# Mutating an antibody Fv against leukocyte cysteine proteinase inhibitor 1-like

Our target is leukocyte cysteine proteinase inhibitor 1-like, from Sauria: MVLGGLSETKPATSEIQHIADQVKAEFERRAKITCDIFQAIVYRDQLVAGKNYFIKEILCNCVGNLCESFVERKVQISDTGYVHLMVFLALPYEEKDPVLIRYEIPKTRDDPVTPF

We start from this Fv, numbered sequentially along each chain: VH: QVQLPESGPRLVKPSETLSLTCSVSGESISNFEYAWTWIRQHPGKGLEWIGNILFYGLTNYSPSLKTRLTISIDTSKNQFYLRLNSATAADTAVYYCARFDVDNPDSSGNLEQDTVWGQGTTVTVSS VL: DIVMTQSPLSLPVTPGEPASISCRSSQSLLESNGYTYLDWYLQKPGQSPQLLIYLASNRFSGVPDRFSGSGSGTYFTLKISRVEAEDVGVYYCMQTRSLTLTFGQGTKVEIK

Computed backbone of the complex, before any changes:
Amino acid sequence: MVLGGLSETKPATSEIQHIADQVKAEFERRAKITCDIFQAIVYRDQLVAGKNYFIKEILCNCVGNLCESFVERKVQISDTGYVHLMVFLALPYEEKDPVLIRYEIPKTRDDPVTPF
Amino acid sequence: QVQLPESGPRLVKPSETLSLTCSVSGESISNFEYAWTWIRQHPGKGLEWIGNILFYGLTNYSPSLKTRLTISIDTSKNQFYLRLNSATAADTAVYYCARFDVDNPDSSGNLEQDTVWGQGTTVTVSS
Amino acid sequence: DIVMTQSPLSLPVTPGEPASISCRSSQSLLESNGYTYLDWYLQKPGQSPQLLIYLASNRFSGVPDRFSGSGSGTYFTLKISRVEAEDVGVYYCMQTRSLTLTFGQGTKVEIK
């Protein structure tokens, strides 16, 4: 693996959303947050002995300040209603679940995804 | 130095609302690293976690108190609050506010935990 | 809710001798990140609780090395290698694995 070994920022896929979903409960417990919205937007990956994923999520709780407003039929995401997750996934044959390494909150819509 | 004085009425009549304020000094309450927490201790008994609030307004409540409990935060005043409706004698306790760290290691992988506690305030529910 | 059960509930001690307190959880406190979310607190007479041990085995800053924590999964132990008079008070285990935190019943340590 080359130093950096880090992909360009890519749109999140259903696979990336699945990885995010697998660490959602751990994130909620560790950050002490309950999430009404936990949607992956973009990510970067990095090949190590496994994979590191740096995933940008929309993070919103309608009772908290993470939503700017709630107008009857829709929710607006606040400027700071984002989180960046660092997730490690072991090689497939190891049959291990993804692990949430750490996270950065709050993040904004335009904050670039960078390793942290 | 961070301090968390509790304040509010020390005597509450049955059926009324128990209301307390925690005033955070020495740092901003608007910090994603912390859960702002209420804990109580009945006379001669152990500690009971009541609930917490993050500065975003997100709350977690003890299931046994959830139906009567409201925790709120005012970041402009650097304060968070406890309201417990329909007080009974069973709510007589020393009430503490506390600052708990959330779990997030730094970029070096170090995870340190800390807590800061207020001095506690005694609330008696009695006619 | 994760139920935390301490034993013993009362522990008379002689200064200079060791002491041991156990705590059991109704569910594993081990997270997928490898950490065990169990803390120990001491409440000295007339004082607010103070953190002694976090994440099962880490001494909080300023806590004497006579205090040690161990355990994983559902069973945990706090040990005091040589009890001193200043160690009297009520010891609590607490889990932080869940969104809703719970304490053990407390163990009162006192000089006999």

All the structures and binding effects we discuss are computed predictions rather than measurements.

## Step 1: VL S32R/Y37Q

We begin with VL S32R/Y37Q in CDR-L1, which is predicted to be beneficial. VL S32 hydrogen-bonds to target E26; the longer arginine instead reaches the backbone of target Q22 and P98 and lies against D97 and V99. VL Y37 only grazes target R30, and its replacement finds no steady partner. Arginine's reach plausibly helps, though we cannot separate the two mutations. Both enter the parent sequence.

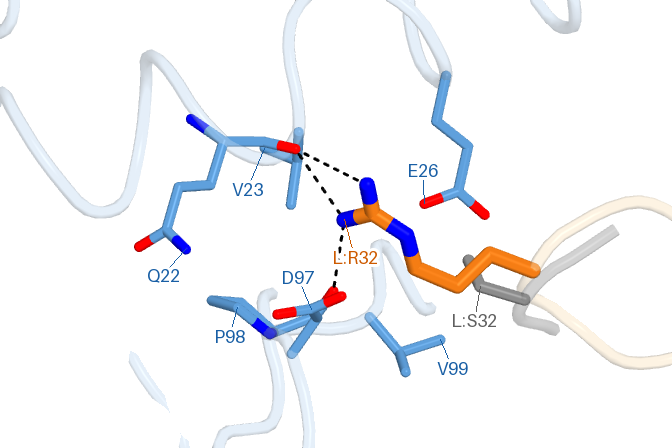
VL S32R, with the old side chain gray, the new one orange, and target residues including Q22, E26 and P98 blue. These views use one predicted model apiece and draw its polar contacts as dashes; only those that persist from model to model count as bonds in the text.

## Step 2: VH D101Y

The calculation strongly disfavors VH D101Y, in CDR-H3. The aspartate only brushes target K32, yet with tyrosine no reliable complex emerges. So slight a contact does not explain the result.

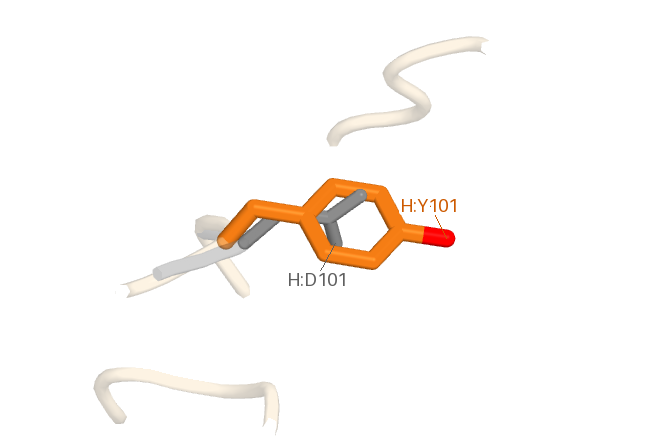
VH D101Y overlaid on the parent pose, with no target residue close enough to draw.

## Step 3: VH N52F/Y56R

In CDR-H2, VH N52F/Y56R is predicted to be highly deleterious. In the parent sequence, VH N52 hydrogen-bonds to the backbone of target K32, and VH Y56 rests on target I105 and P106. The variant cannot be placed with confidence. Phenylalanine cannot supply that bond, and arginine may suit the nonpolar patch poorly, so either could be responsible.

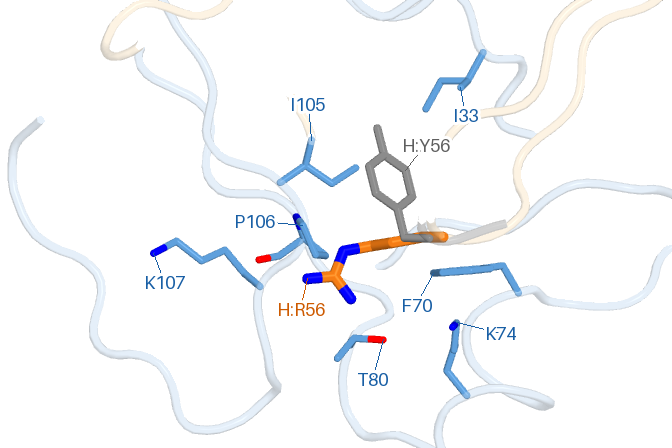
VH Y56R overlaid on the parent pose, near target I33, I105 and P106.

## Step 4: VH Y56K/P105K

Next comes VH Y56K/P105K, which the calculation heavily disfavors. We remove the ring covering target I105 and P106, along with a CDR-H3 proline that touches target R102. Lysine might repel that arginine or loosen the loop, but without a dependable structure this remains inference.

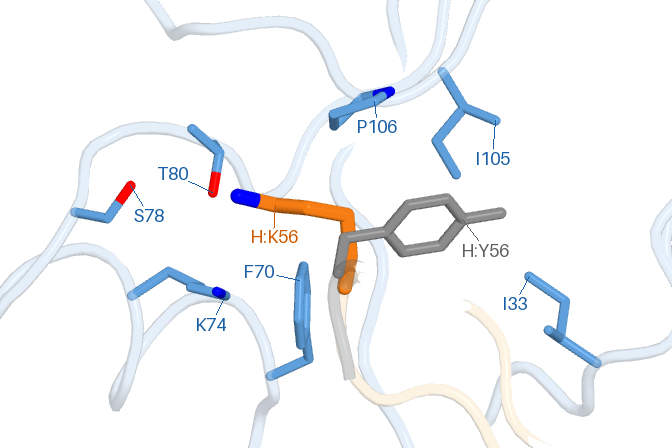
VH Y56K overlaid on the parent pose, near target K74, I105 and P106.

## Step 5: VH V102P

VH V102P, in CDR-H3, is predicted to be very deleterious. The valine sits against target A31, a small nonpolar partner. Proline restricts the backbone and removes its amide hydrogen, which may distort the loop and explain why no convincing binding mode appears.

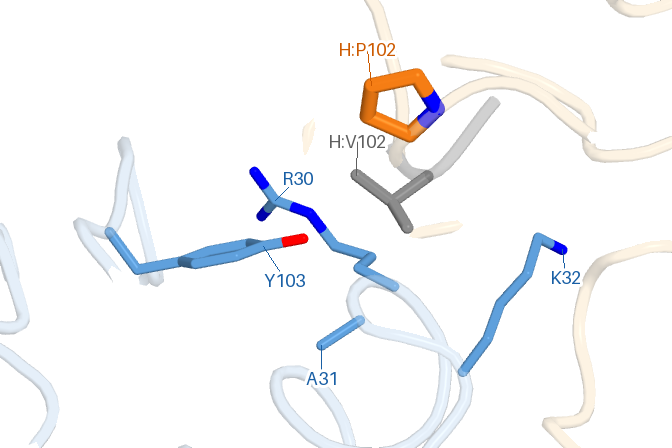
VH V102P overlaid on the parent pose, beside target R30, A31 and K32.

## Step 6: VL R32Y

Back in CDR-L1, VL R32Y is strongly disfavored by the calculation. We give up the arginine that bonds to the backbone of target Q22 and P98, and the complex becomes uncertain. A rigid ring with one hydroxyl probably cannot bridge those sites as a flexible side chain with several donors can.

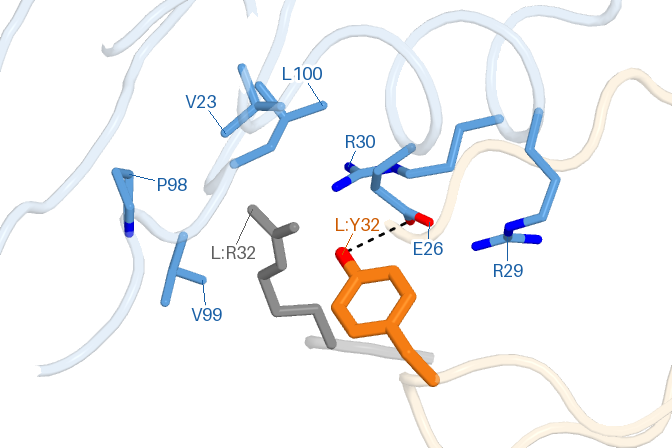
VL R32Y among target V23, E26, P98 and V99.

## Step 7: VH L54Q/VL R97A

Combining VH L54Q with VL R97A is predicted to be severely deleterious. The CDR-H2 leucine makes a hydrophobic contact with target I33. The CDR-L3 arginine bonds through its backbone to target R29, despite their like charges. Alanine would remove that repulsion, yet the pair gives no trustworthy structure. Putting polar glutamine against isoleucine is one possible cost.

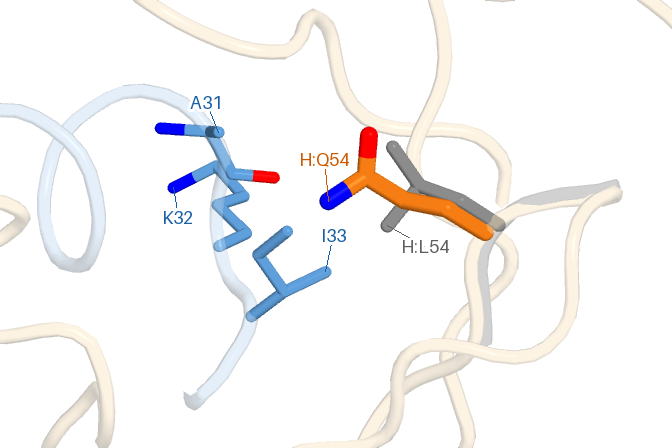
VH L54Q overlaid on the parent pose, beside target A31, K32 and I33.

## Step 8: VH N52D

The calculation disfavors VH N52D. This CDR-H2 position trades its hydrogen bond to the backbone of target K32 for a salt bridge with the same lysine. Packing also shifts: VH L54 moves from target I33 to K32, and VH F32 gains target I105 and P106 as VH F55 and Y56 lose contacts there. Here, a backbone bond seems worth more than a charge pair.

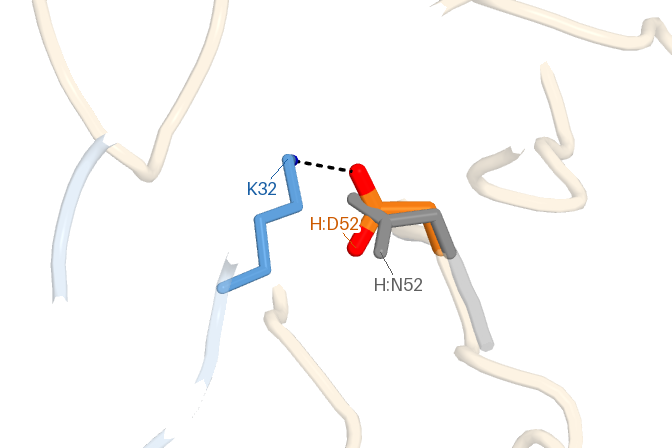
VH N52D beside target K32, with the parent binder overlaid on the new pose.

## Step 9: VH N104L/S107Y

For VH N104L/S107Y, in CDR-H3, the predicted effect is strongly deleterious. VH N104 lies against target Y103 and bonds to its backbone, while VH S107 skims target R102. Leucine cannot make that bond, and tyrosine may crowd the site, but we have no credible complex to distinguish these explanations.

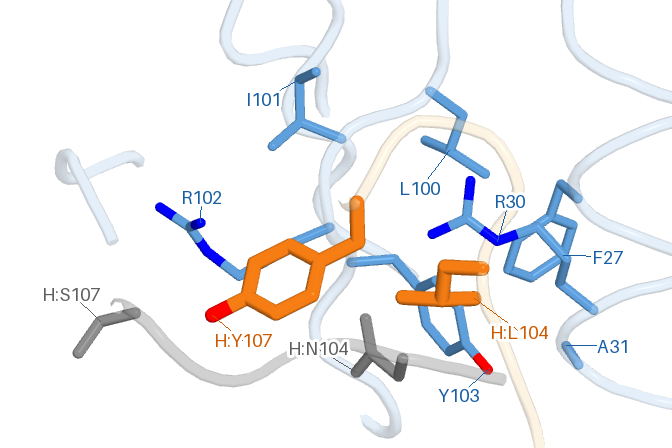
VH N104L/S107Y overlaid on the parent pose, near target R30, R102 and Y103.

## Step 10: VH T59I/VL R32L

VH T59I/VL R32L is sharply disfavored by the calculation. The CDR-H2 threonine pairs backbone to backbone with target T34 and hydrogen-bonds to target N61, while VL R32 engages target Q22 and P98. Both replacements lack side-chain hydrogen-bonding groups, which may be why the variant's placement is unresolved.

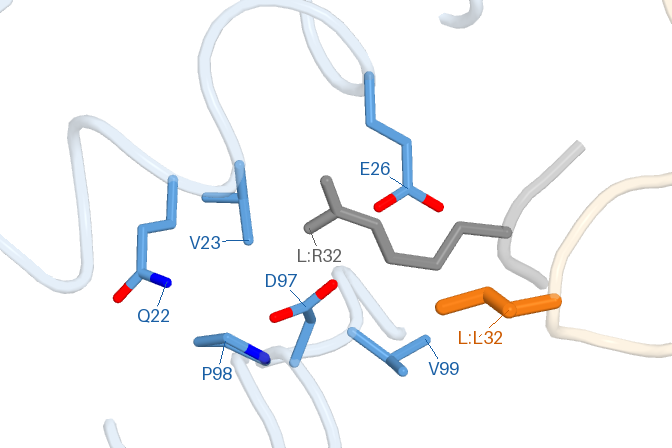
VL R32L overlaid on the parent pose, near target Q22, D97 and P98.

## Step 11: VL T96Y

In CDR-L3, VL T96Y is predicted to be highly deleterious. Threonine hardly reaches target K32, and tyrosine yields no well-defined complex. Perhaps the ring is too bulky, but the contacts alone do not tell us.

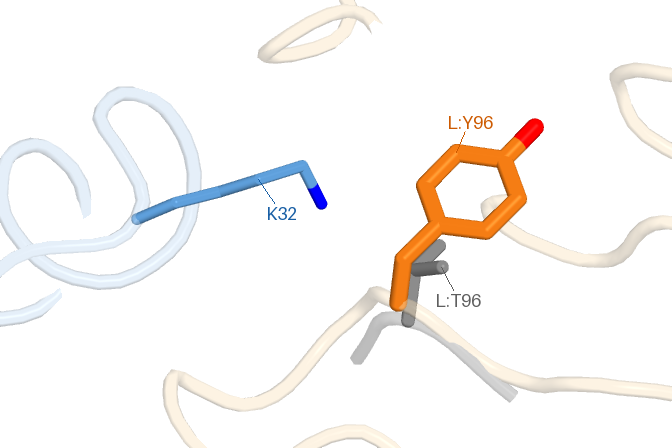
VL T96Y overlaid on the parent pose, beside target K32.

## Step 12: VH Y56F/VL L99M

Now we take VH Y56F/VL L99M, and the calculation disfavors it. Without its hydroxyl, the CDR-H2 ring contacts target I33 instead of I105 and P106. The CDR-L3 methionine keeps target R29 but exchanges E28 and T34 for K32 and I33. VH N52 also loses its bond to the target backbone, and VH L58 leaves target L59 and N61. Even conservative mutations can apparently unsettle their neighbors.

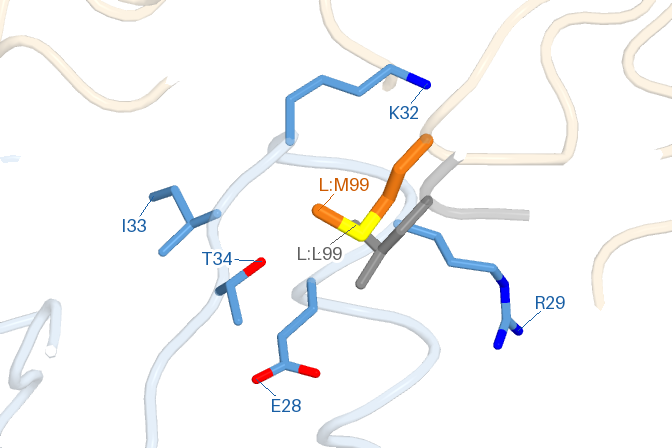
VL L99M among target E28, R29, K32, I33 and T34.

## Step 13: VL T96E/L99P

VL T96E/L99P, in CDR-L3, is favored by the calculation. Glutamate turns a marginal contact with target K32 into a salt bridge, offering a charge that tyrosine lacked. Proline retains only target E28 among leucine's partners. Elsewhere, VH F100 meets target K32, and VH D103 switches its salt bridge from target R30 to R29. The glutamate is an appealing explanation, but proline may also shape the loop. Both join the parent sequence.

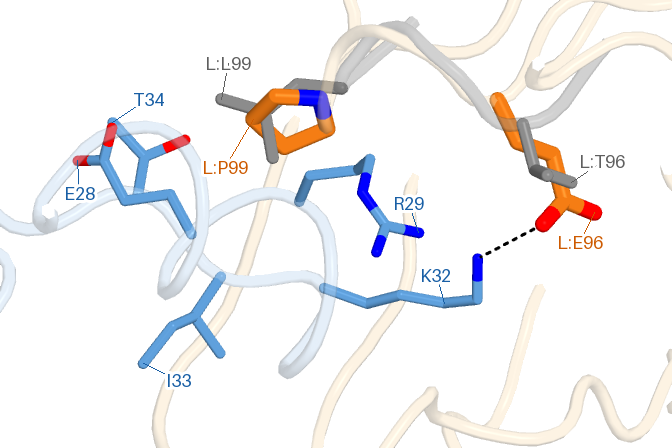
VL T96E/L99P with target E28, R29, K32 and T34.

## Step 14: VL N33R

In CDR-L1, VL N33R is predicted to be beneficial. Asparagine only grazes target E26 and R29; arginine settles against target R30, close to the positive charges of both R29 and R30. Meanwhile, VH D103 regains its salt bridge with target R30, and the VL E96 backbone bonds to target R29. These gains may outweigh the repulsion and some lost packing elsewhere. We carry the mutation forward.

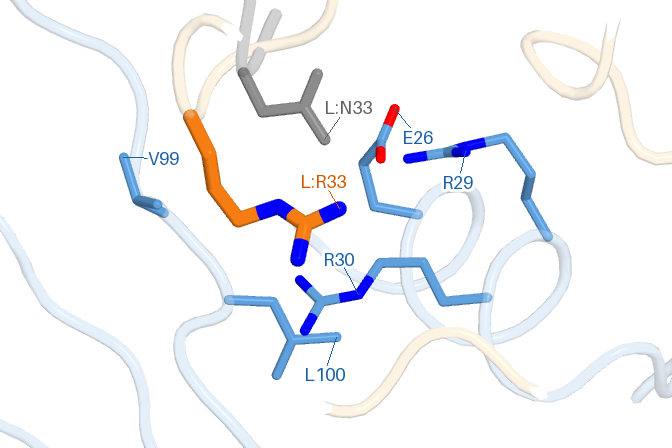
VL N33R beside target E26, R29 and R30.

## Step 15: VH S107P/VL R33N

VH S107P/VL R33N is predicted to be deleterious. The CDR-H3 proline loses serine's faint contact with target R102, and the restored asparagine merely brushes target R29. The VH D103 salt bridge and VL E96 backbone bond we just gained disappear. That fits a useful role for VL R33, although proline may contribute to the loss. The parent sequence stands.

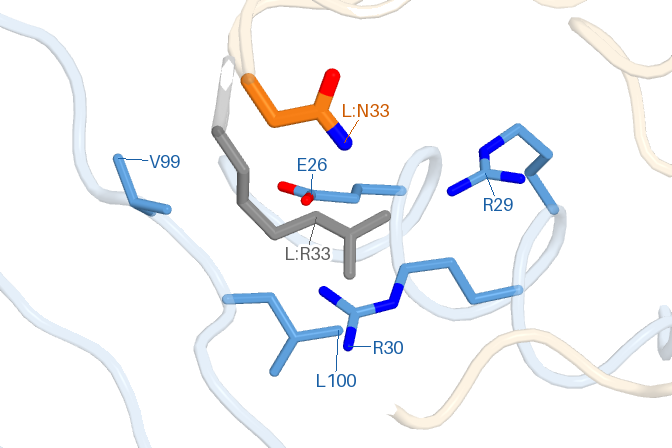
VL R33N beside target E26, R29 and R30.

## What this target wants from a binder

Our best design carries VL S32R/N33R/Y37Q/T96E/L99P, has a confidently modelled interface, and is strongly favored by the calculation over the start: VH: QVQLPESGPRLVKPSETLSLTCSVSGESISNFEYAWTWIRQHPGKGLEWIGNILFYGLTNYSPSLKTRLTISIDTSKNQFYLRLNSATAADTAVYYCARFDVDNPDSSGNLEQDTVWGQGTTVTVSS VL: DIVMTQSPLSLPVTPGEPASISCRSSQSLLERRGYTQLDWYLQKPGQSPQLLIYLASNRFSGVPDRFSGSGSGTYFTLKISRVEAEDVGVYYCMQERSPTLTFGQGTKVEIK

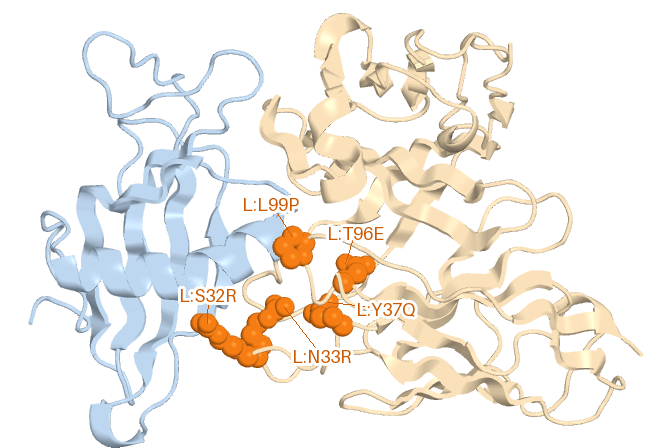
The final complex, with the target pale blue, the binder pale orange, and side chains that differ from the start as orange spheres.

The predictions favor a binder that surrounds the target's helix end and adjoining loop, from R29 to T34. Acidic side chains meet the basic ones: VH D103 pairs with target R30, and VL E96 with target K32. They also favor arginine at VL 32, to reach the target backbone, and at VL 33, to lie against target R30.

In VH, the favored designs retain hydrophobic L54 and L58 against target I33, V102 against target A31, and aromatic F55 and Y56 over the target's I105–P106 patch. Polar VH N52, T59 and N104 supply hydrogen bonds to the target backbone.

The predictions argue against tyrosine at VH 101, VL 32 or VL 96, and proline at VH 102. Positive charge at VH 56 also looks unpromising, though we see it only in paired mutations. Finally, charge alone is a poor guide: aspartate at VH 52 is disfavored despite its salt bridge, while arginine at VL 33 is favored despite its positive neighbors.